The target was an anti-sigma factor antagonist from unclassified Acidobacteriota.

Target sequence: MAQPRLELEKLAGSDGDRLILGLKGPLSVETVPNFIQTVRPERAAHLILEMSGVSFLDSAGVGALVQLFVHRRNKGQTFALAGLTHQGSAIIQVAGLRKLFPTYASSEEALASGNH

Starting nanobody, numbered sequentially rather than by an antibody scheme: QVQLQESGGGLVQAGGSLRLSCAASGTGFTIIIMGWYRQAPGKEREFVAAIGINGVTDYADSVKGRFTISRDNAKNTVYLQMNSLKPEDTAVYYCAVKALNLSTYGIYLYWGQGTQVTVSS

Backbone model:
Amino acid sequence: MAQPRLELEKLAGSDGDRLILGLKGPLSVETVPNFIQTVRPERAAHLILEMSGVSFLDSAGVGALVQLFVHRRNKGQTFALAGLTHQGSAIIQVAGLRKLFPTYASSEEALASGNH
Amino acid sequence: QVQLQESGGGLVQAGGSLRLSCAASGTGFTIIIMGWYRQAPGKEREFVAAIGINGVTDYADSVKGRFTISRDNAKNTVYLQMNSLKPEDTAVYYCAVKALNLSTYGIYLYWGQGTQVTVSS
């Protein structure tokens, strides 16, 4: 059987300091290593992950999101999630992490907020 | 593994103050959220306060305005300043932390052994 794949694509950003990455596929133990390897080197001052394509998020995936948050915080860079599915929102809330990093209903709302 | 050491409990008269401390130690983790729960005799354990690595705080309604949570990220230590103490604050106070394991990216909940706070009238 084919391995689970997580695809990342650059979506529209508003300027050179801001990056929106769209995720498609599961964010879980099998896909986390490549996800971290791809996203952790990003140098944009403000990163938004568009999560509507992530229909499955497990505890390893949540841990990867937290790792990226801590990494970027240590560099003075921002990190936010947009478009979490019901499943994604529920697992983050059950983990008690809902207030840890900004979440928005959509990437358009994240861009409009200006609180990066 | 994460090890937690609470201190600062004791006996105090109503209206008094106490400061609780909890230090987290160990290797291979990052402490994401630190907080306090309490359990009075015959009651269920209840949330008191929490503070995230980003400084965002949360409080139970029963302690807002009287208790202040803070943390020292360099020392992995959380503090609970308890002012205007009432007899109903009498409980065993437990430190709790959520820690990111740096090897697995798992997030795990750890509990301290508890420290007794007794508020006499």

All structures and binding effects described here were computed, not measured.

The first variant, I107→F with L109→F in CDR3, scored below the starting design. I107 had packed against target G63 and V66, while L109 had no stable contact. The variant could not be placed reliably on the target, leaving the cause unclear.

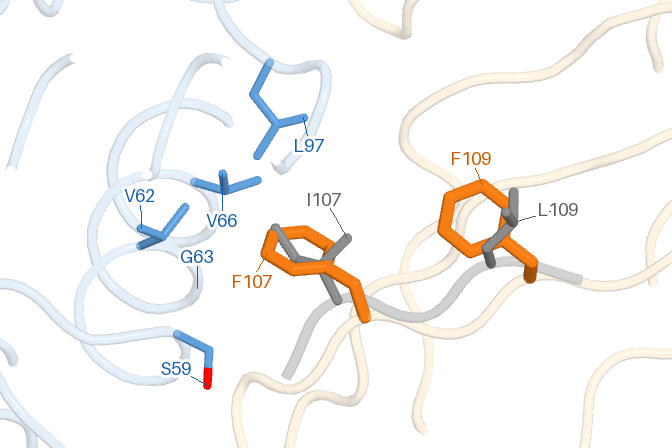
I107→F and L109→F near target G63, V66 and L97, with old side chains gray, new ones orange and target residues blue. Throughout, dashed lines are the polar contacts of just the one model drawn; the text follows the consensus of the predictions, so the two can differ.

Combining I32→L in CDR1 with I53→T and D58→F in CDR2 was expected to reduce affinity sharply. In the parent, I32 lay against target V66 and L100, I53 formed a backbone hydrogen bond with target R73, and D58 paired with target K99. Phenylalanine cannot keep that salt bridge, but without a dependable model no single substitution could be blamed.

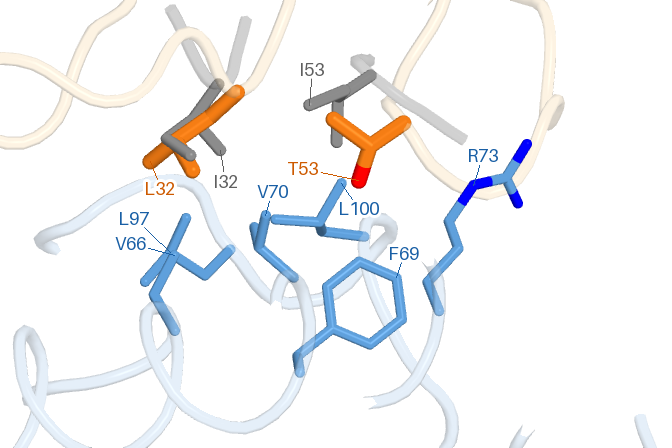
I32→L and I53→T near target V66, R73 and L100.

I31→F in CDR1 with G52→L in CDR2 was computed to be favorable and became the parent. Position 31 made no lasting contact in either form, whereas L52 added packing against target K99 and L100, plausibly filling space that glycine left empty. Binder N54 also gained packing on target L100, and binder Y105 on target I36, although the D58 salt bridge disappeared.

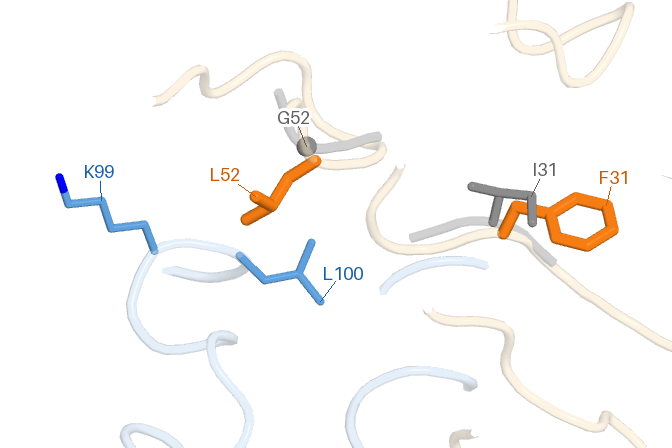
G52→L and I31→F, shown with target K99 and L100.

The variant carrying L52→R and Y105→V (CDR3) scored far below the parent. Its binding geometry was uncertain. Arginine may have been repelled by target K99, and valine was probably too short to span target V32, I36, G63 and Q67 as the tyrosine had.

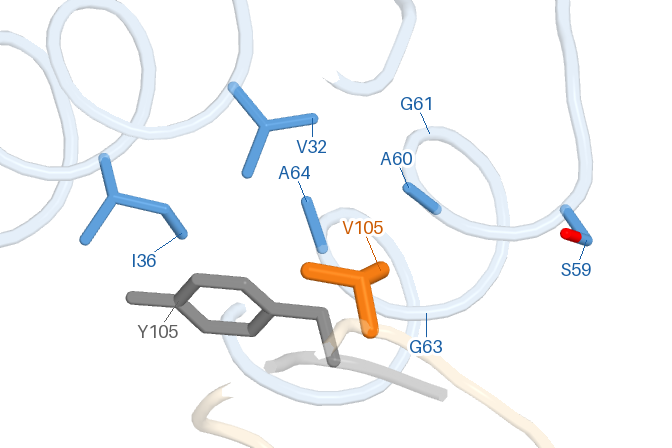
Y105→V overlaid on the parent's pose, near target V32, I36 and G63.

T30→S with I32→V, both in CDR1, scored about level with the parent and was not retained. S30 only grazed target V70, against which threonine had packed, while V32 preserved the contact with target V66. Binder L52 lost its packing on target K99 and binder I53 its hydrogen bond, at no evident net cost.

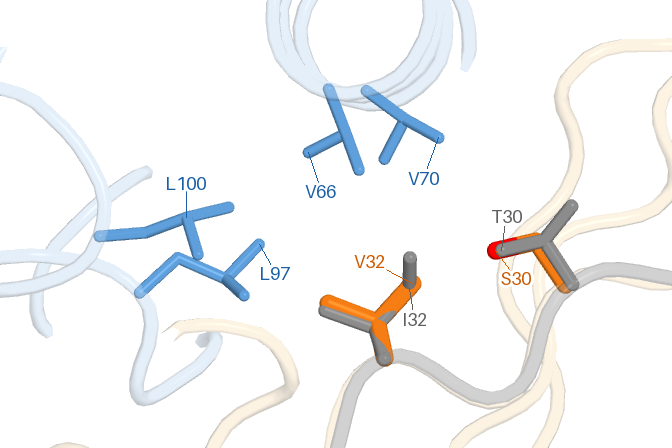
I32→V and T30→S near target V66 and V70.

T57→A in CDR2 with L102→F in CDR3 was expected to enhance affinity, and both were carried forward. Neither residue at 57 engaged the target consistently. L102 had only brushed target Q67, but F102 packed against it and formed a backbone hydrogen bond, making this the likelier source of the gain.

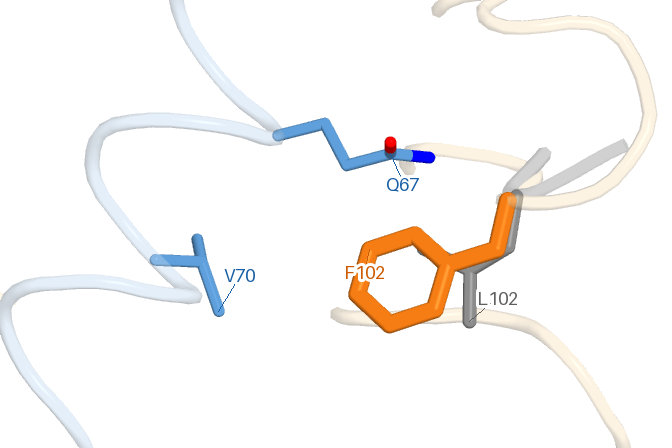
L102→F beside target Q67 and V70.

Together, T30→V, N54→V (CDR2) and Y105→L were computed to be strongly unfavorable. No trustworthy complex emerged. Valine lacks the amide with which N54 had hydrogen-bonded to the backbone of target K99, and leucine lacks the broad ring of Y105, so either loss could have mattered.

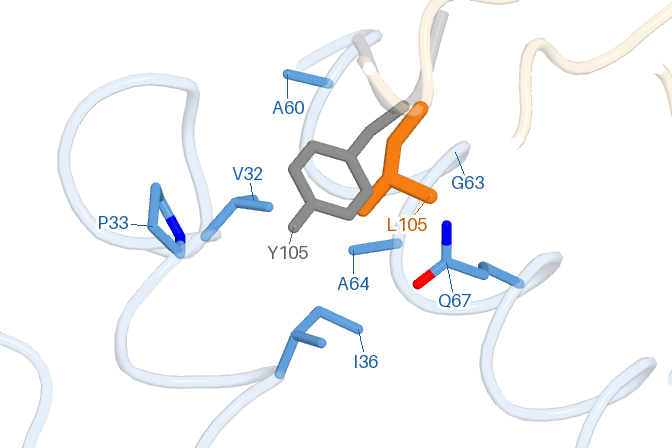
Y105→L superimposed on the parent's pose, near target V32, I36 and Q67.

T30→I with I107→F scored below the parent. I30 no longer held the contact with target V70. F107 kept target V66 but exchanged G63 for L97, and the backbone hydrogen bond from binder I53 to target R73 was lost.

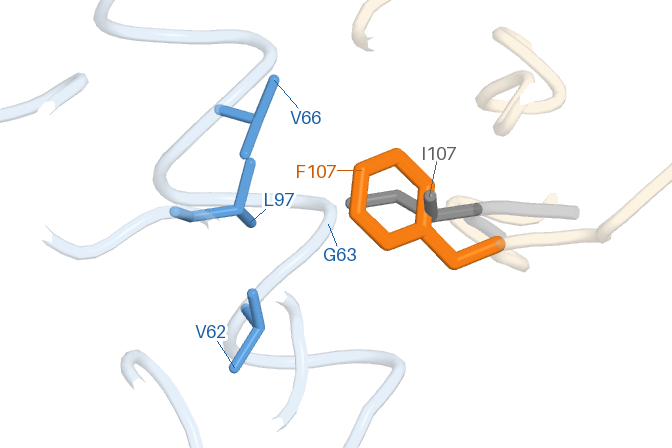
I107→F among target V62, G63, V66 and L97.

The combination F102→Q, I107→F and L109→F scored above the parent and replaced it. Q102 kept the backbone hydrogen bond to target Q67 without the packing, F109 made no persistent contact, and the I53 hydrogen bond was again lost. F107 now covered target V62, G63, V66 and L97, a largely nonpolar patch suited to an aromatic ring. Because the same pair at 107 and 109 had fared poorly in the starting design, its value apparently depended on the surrounding sequence.

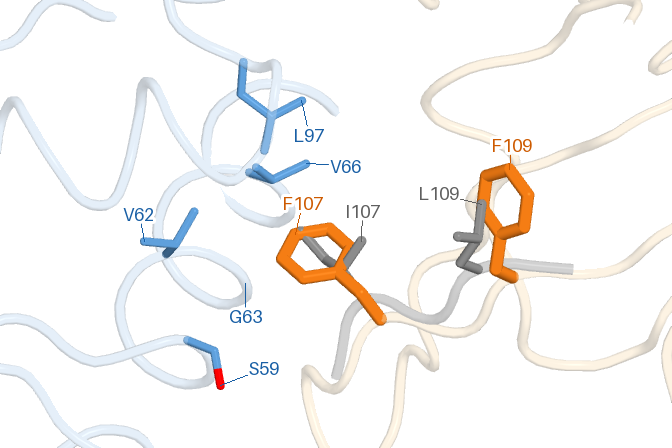
I107→F and L109→F, shown with target V62, G63, V66 and L97.

A large drop in affinity was expected for V56→P in CDR2 with Y105→W. P56 still packed on target K99, and W105 on target V32, I36 and Q67. Binder I32 gained target L100, but binder residues 100, 105 and 107 all lost target G63, and F107 also lost V62. The bulkier indole may have pushed CDR3 off this helix, though the proline could also have contributed.

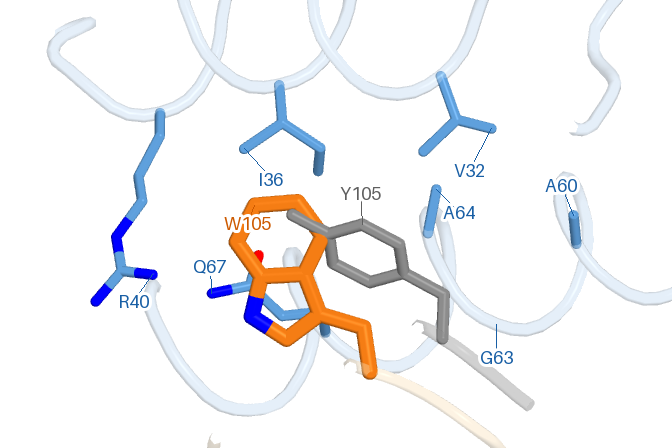
Y105→W near target V32, I36, G63 and Q67.

T30→I alone was computed to be favorable and was adopted. Isoleucine packed on target V70 as threonine had, offering that valine a fully nonpolar partner. Binder I32 gained target L97 and L100, and Y105 gained target A60. I30 had missed V70 in the earlier, lower-scoring pairing, so its benefit also seemed to depend on context.

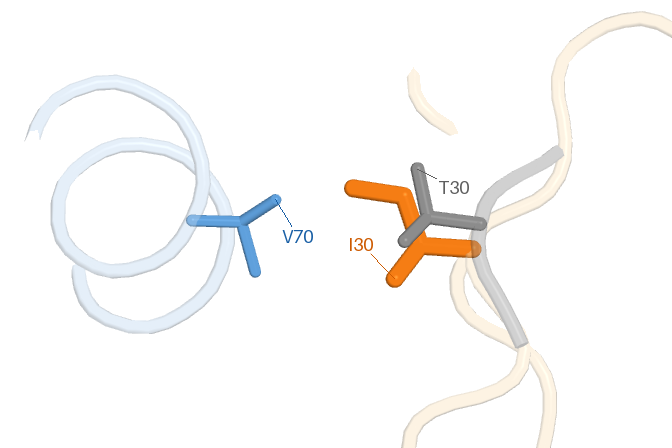
T30→I beside target V70.

L52→P with F107→I scored far below the parent. P52 lost target K99 and scarcely reached target L100, while I107 retained only G63 of the patch under the ring. Binder I53 picked up target V70, but binder I32, I33 and V56 each lost a contact, suggesting a looser fit overall.

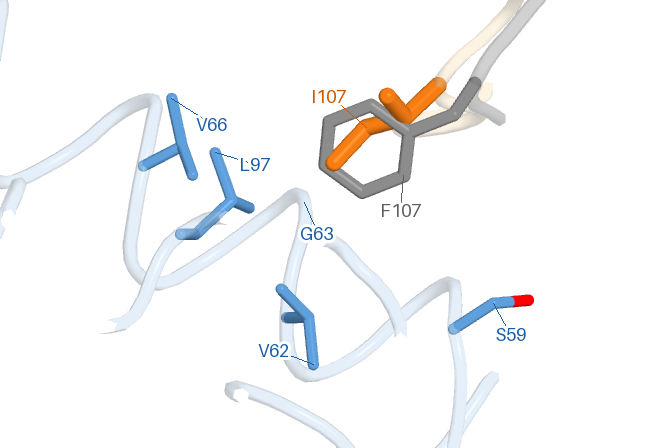
F107→I near target V62, G63, V66 and L97.

I30→D with N54→L was expected to reduce affinity greatly. The variant's placement was unresolved. Aspartate would bring a charge next to nonpolar target V70, and leucine could not reproduce the hydrogen bonds from N54 to the backbone of target K99 and L100.

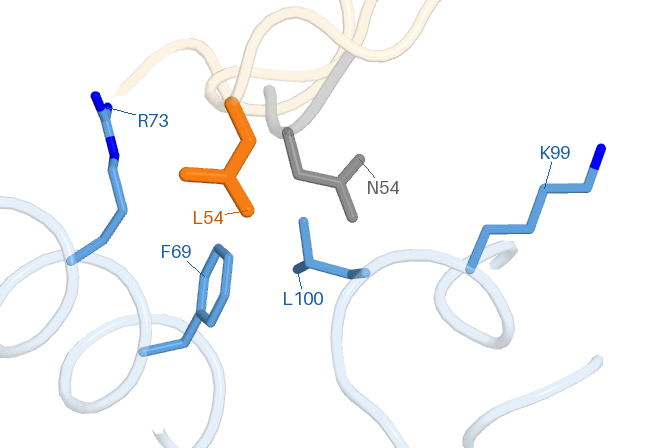
N54→L near target F69, K99 and L100.

The pair V56→Y and F107→V was computed to be highly unfavorable. Y56 maintained packing on target K99, but V107 kept only a marginal contact with target G63, and binder I32 lost target L97 and L100. Valine was probably too small for the patch the ring had covered.

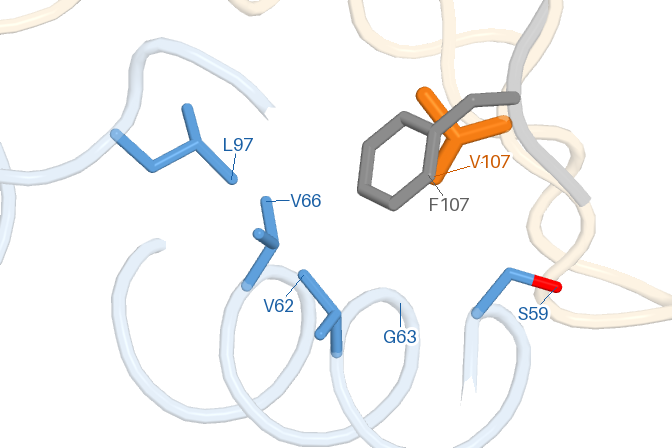
F107→V near target V62, G63, V66 and L97.

I53→F with Q102→E scored above the parent, and both substitutions were kept. I53 had only skimmed target F69, V70, R73 and L100, whereas F53 packed on V70 and R73, as suits a ring beside a valine and the long arginine side chain. E102 hydrogen-bonded to target Q67 and H71, both able to donate to a carboxylate. Binder I30 also gained target Q67, and N54 target F69. The two substitutions' contributions were not separated.

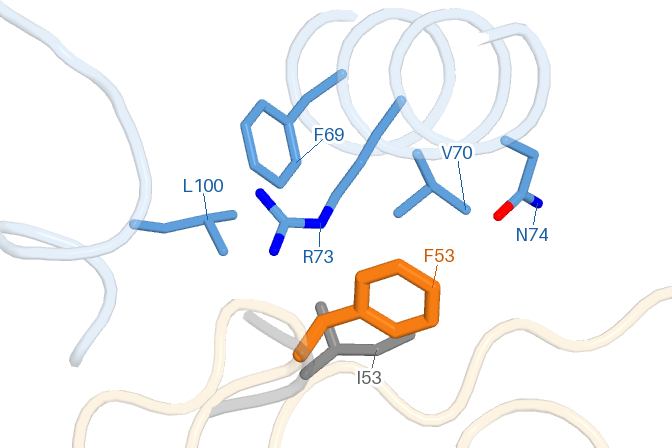
I53→F near target F69, V70 and R73.

I33→V in CDR1, combined with E102→T and F107→I, was expected to reduce affinity substantially. V33 largely withdrew from target L97. T102 lost target H71 and held Q67 only through a backbone hydrogen bond, and I107 made just glancing contact with target V62, G63 and L97. Binder I30 lost target Q67 and I32 lost target L100, consistent with shorter side chains weakening the fit.

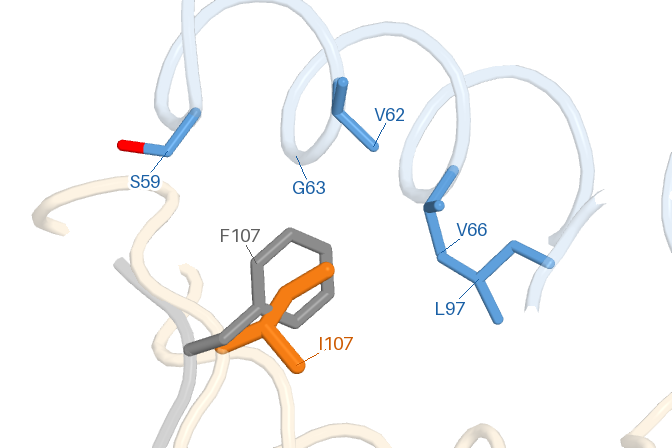
F107→I, shown with target V62, G63, V66 and L97.

The best design was the variant that introduced F53 and E102. It carried T30→I, I31→F, G52→L, I53→F, T57→A, L102→E, I107→F and L109→F, scored far above the starting nanobody, and had a confidently predicted interface.

Final sequence: QVQLQESGGGLVQAGGSLRLSCAASGTGFIFIIMGWYRQAPGKEREFVAAILFNGVADYADSVKGRFTISRDNAKNTVYLQMNSLKPEDTAVYYCAVKALNESTYGFYFYWGQGTQVTVSS

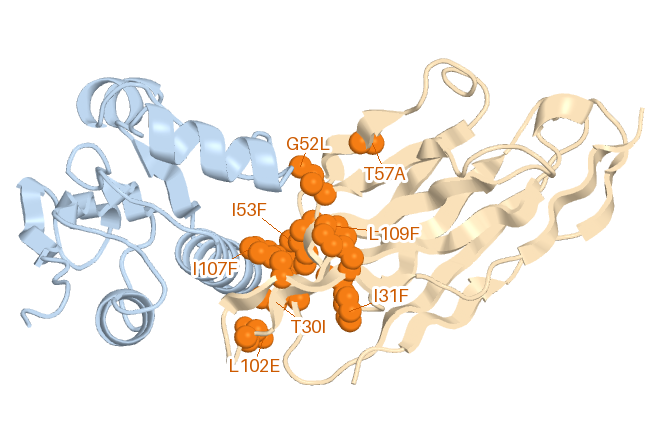
The final complex, with the target pale blue, the binder pale orange and side chains that differ from the start as orange spheres.

Overall, the predictions favored broad nonpolar coverage of the target helix around G63, V66 and V70 and of the loop containing L97 and L100. On the binder, this meant isoleucines at 30, 32 and 33, leucines at 52 and 100, and aromatic rings at 53, 105 and 107, with F107 favored only in the later backgrounds. Polar contacts completed the site: binder N54 and K98 bonded to the target backbone, and E102 to target Q67 and H71. Binder positions 31, 57 and 109 made no stable contact, and the D58 salt bridge appeared dispensable.

The predictions argued against replacing Y105 with either smaller or larger residues, shrinking F107 once established, putting a nonpolar residue at 54, placing arginine or proline at 52, and introducing aspartate at 30. Each of these was tested only alongside other substitutions, so the individual penalties remained inferences.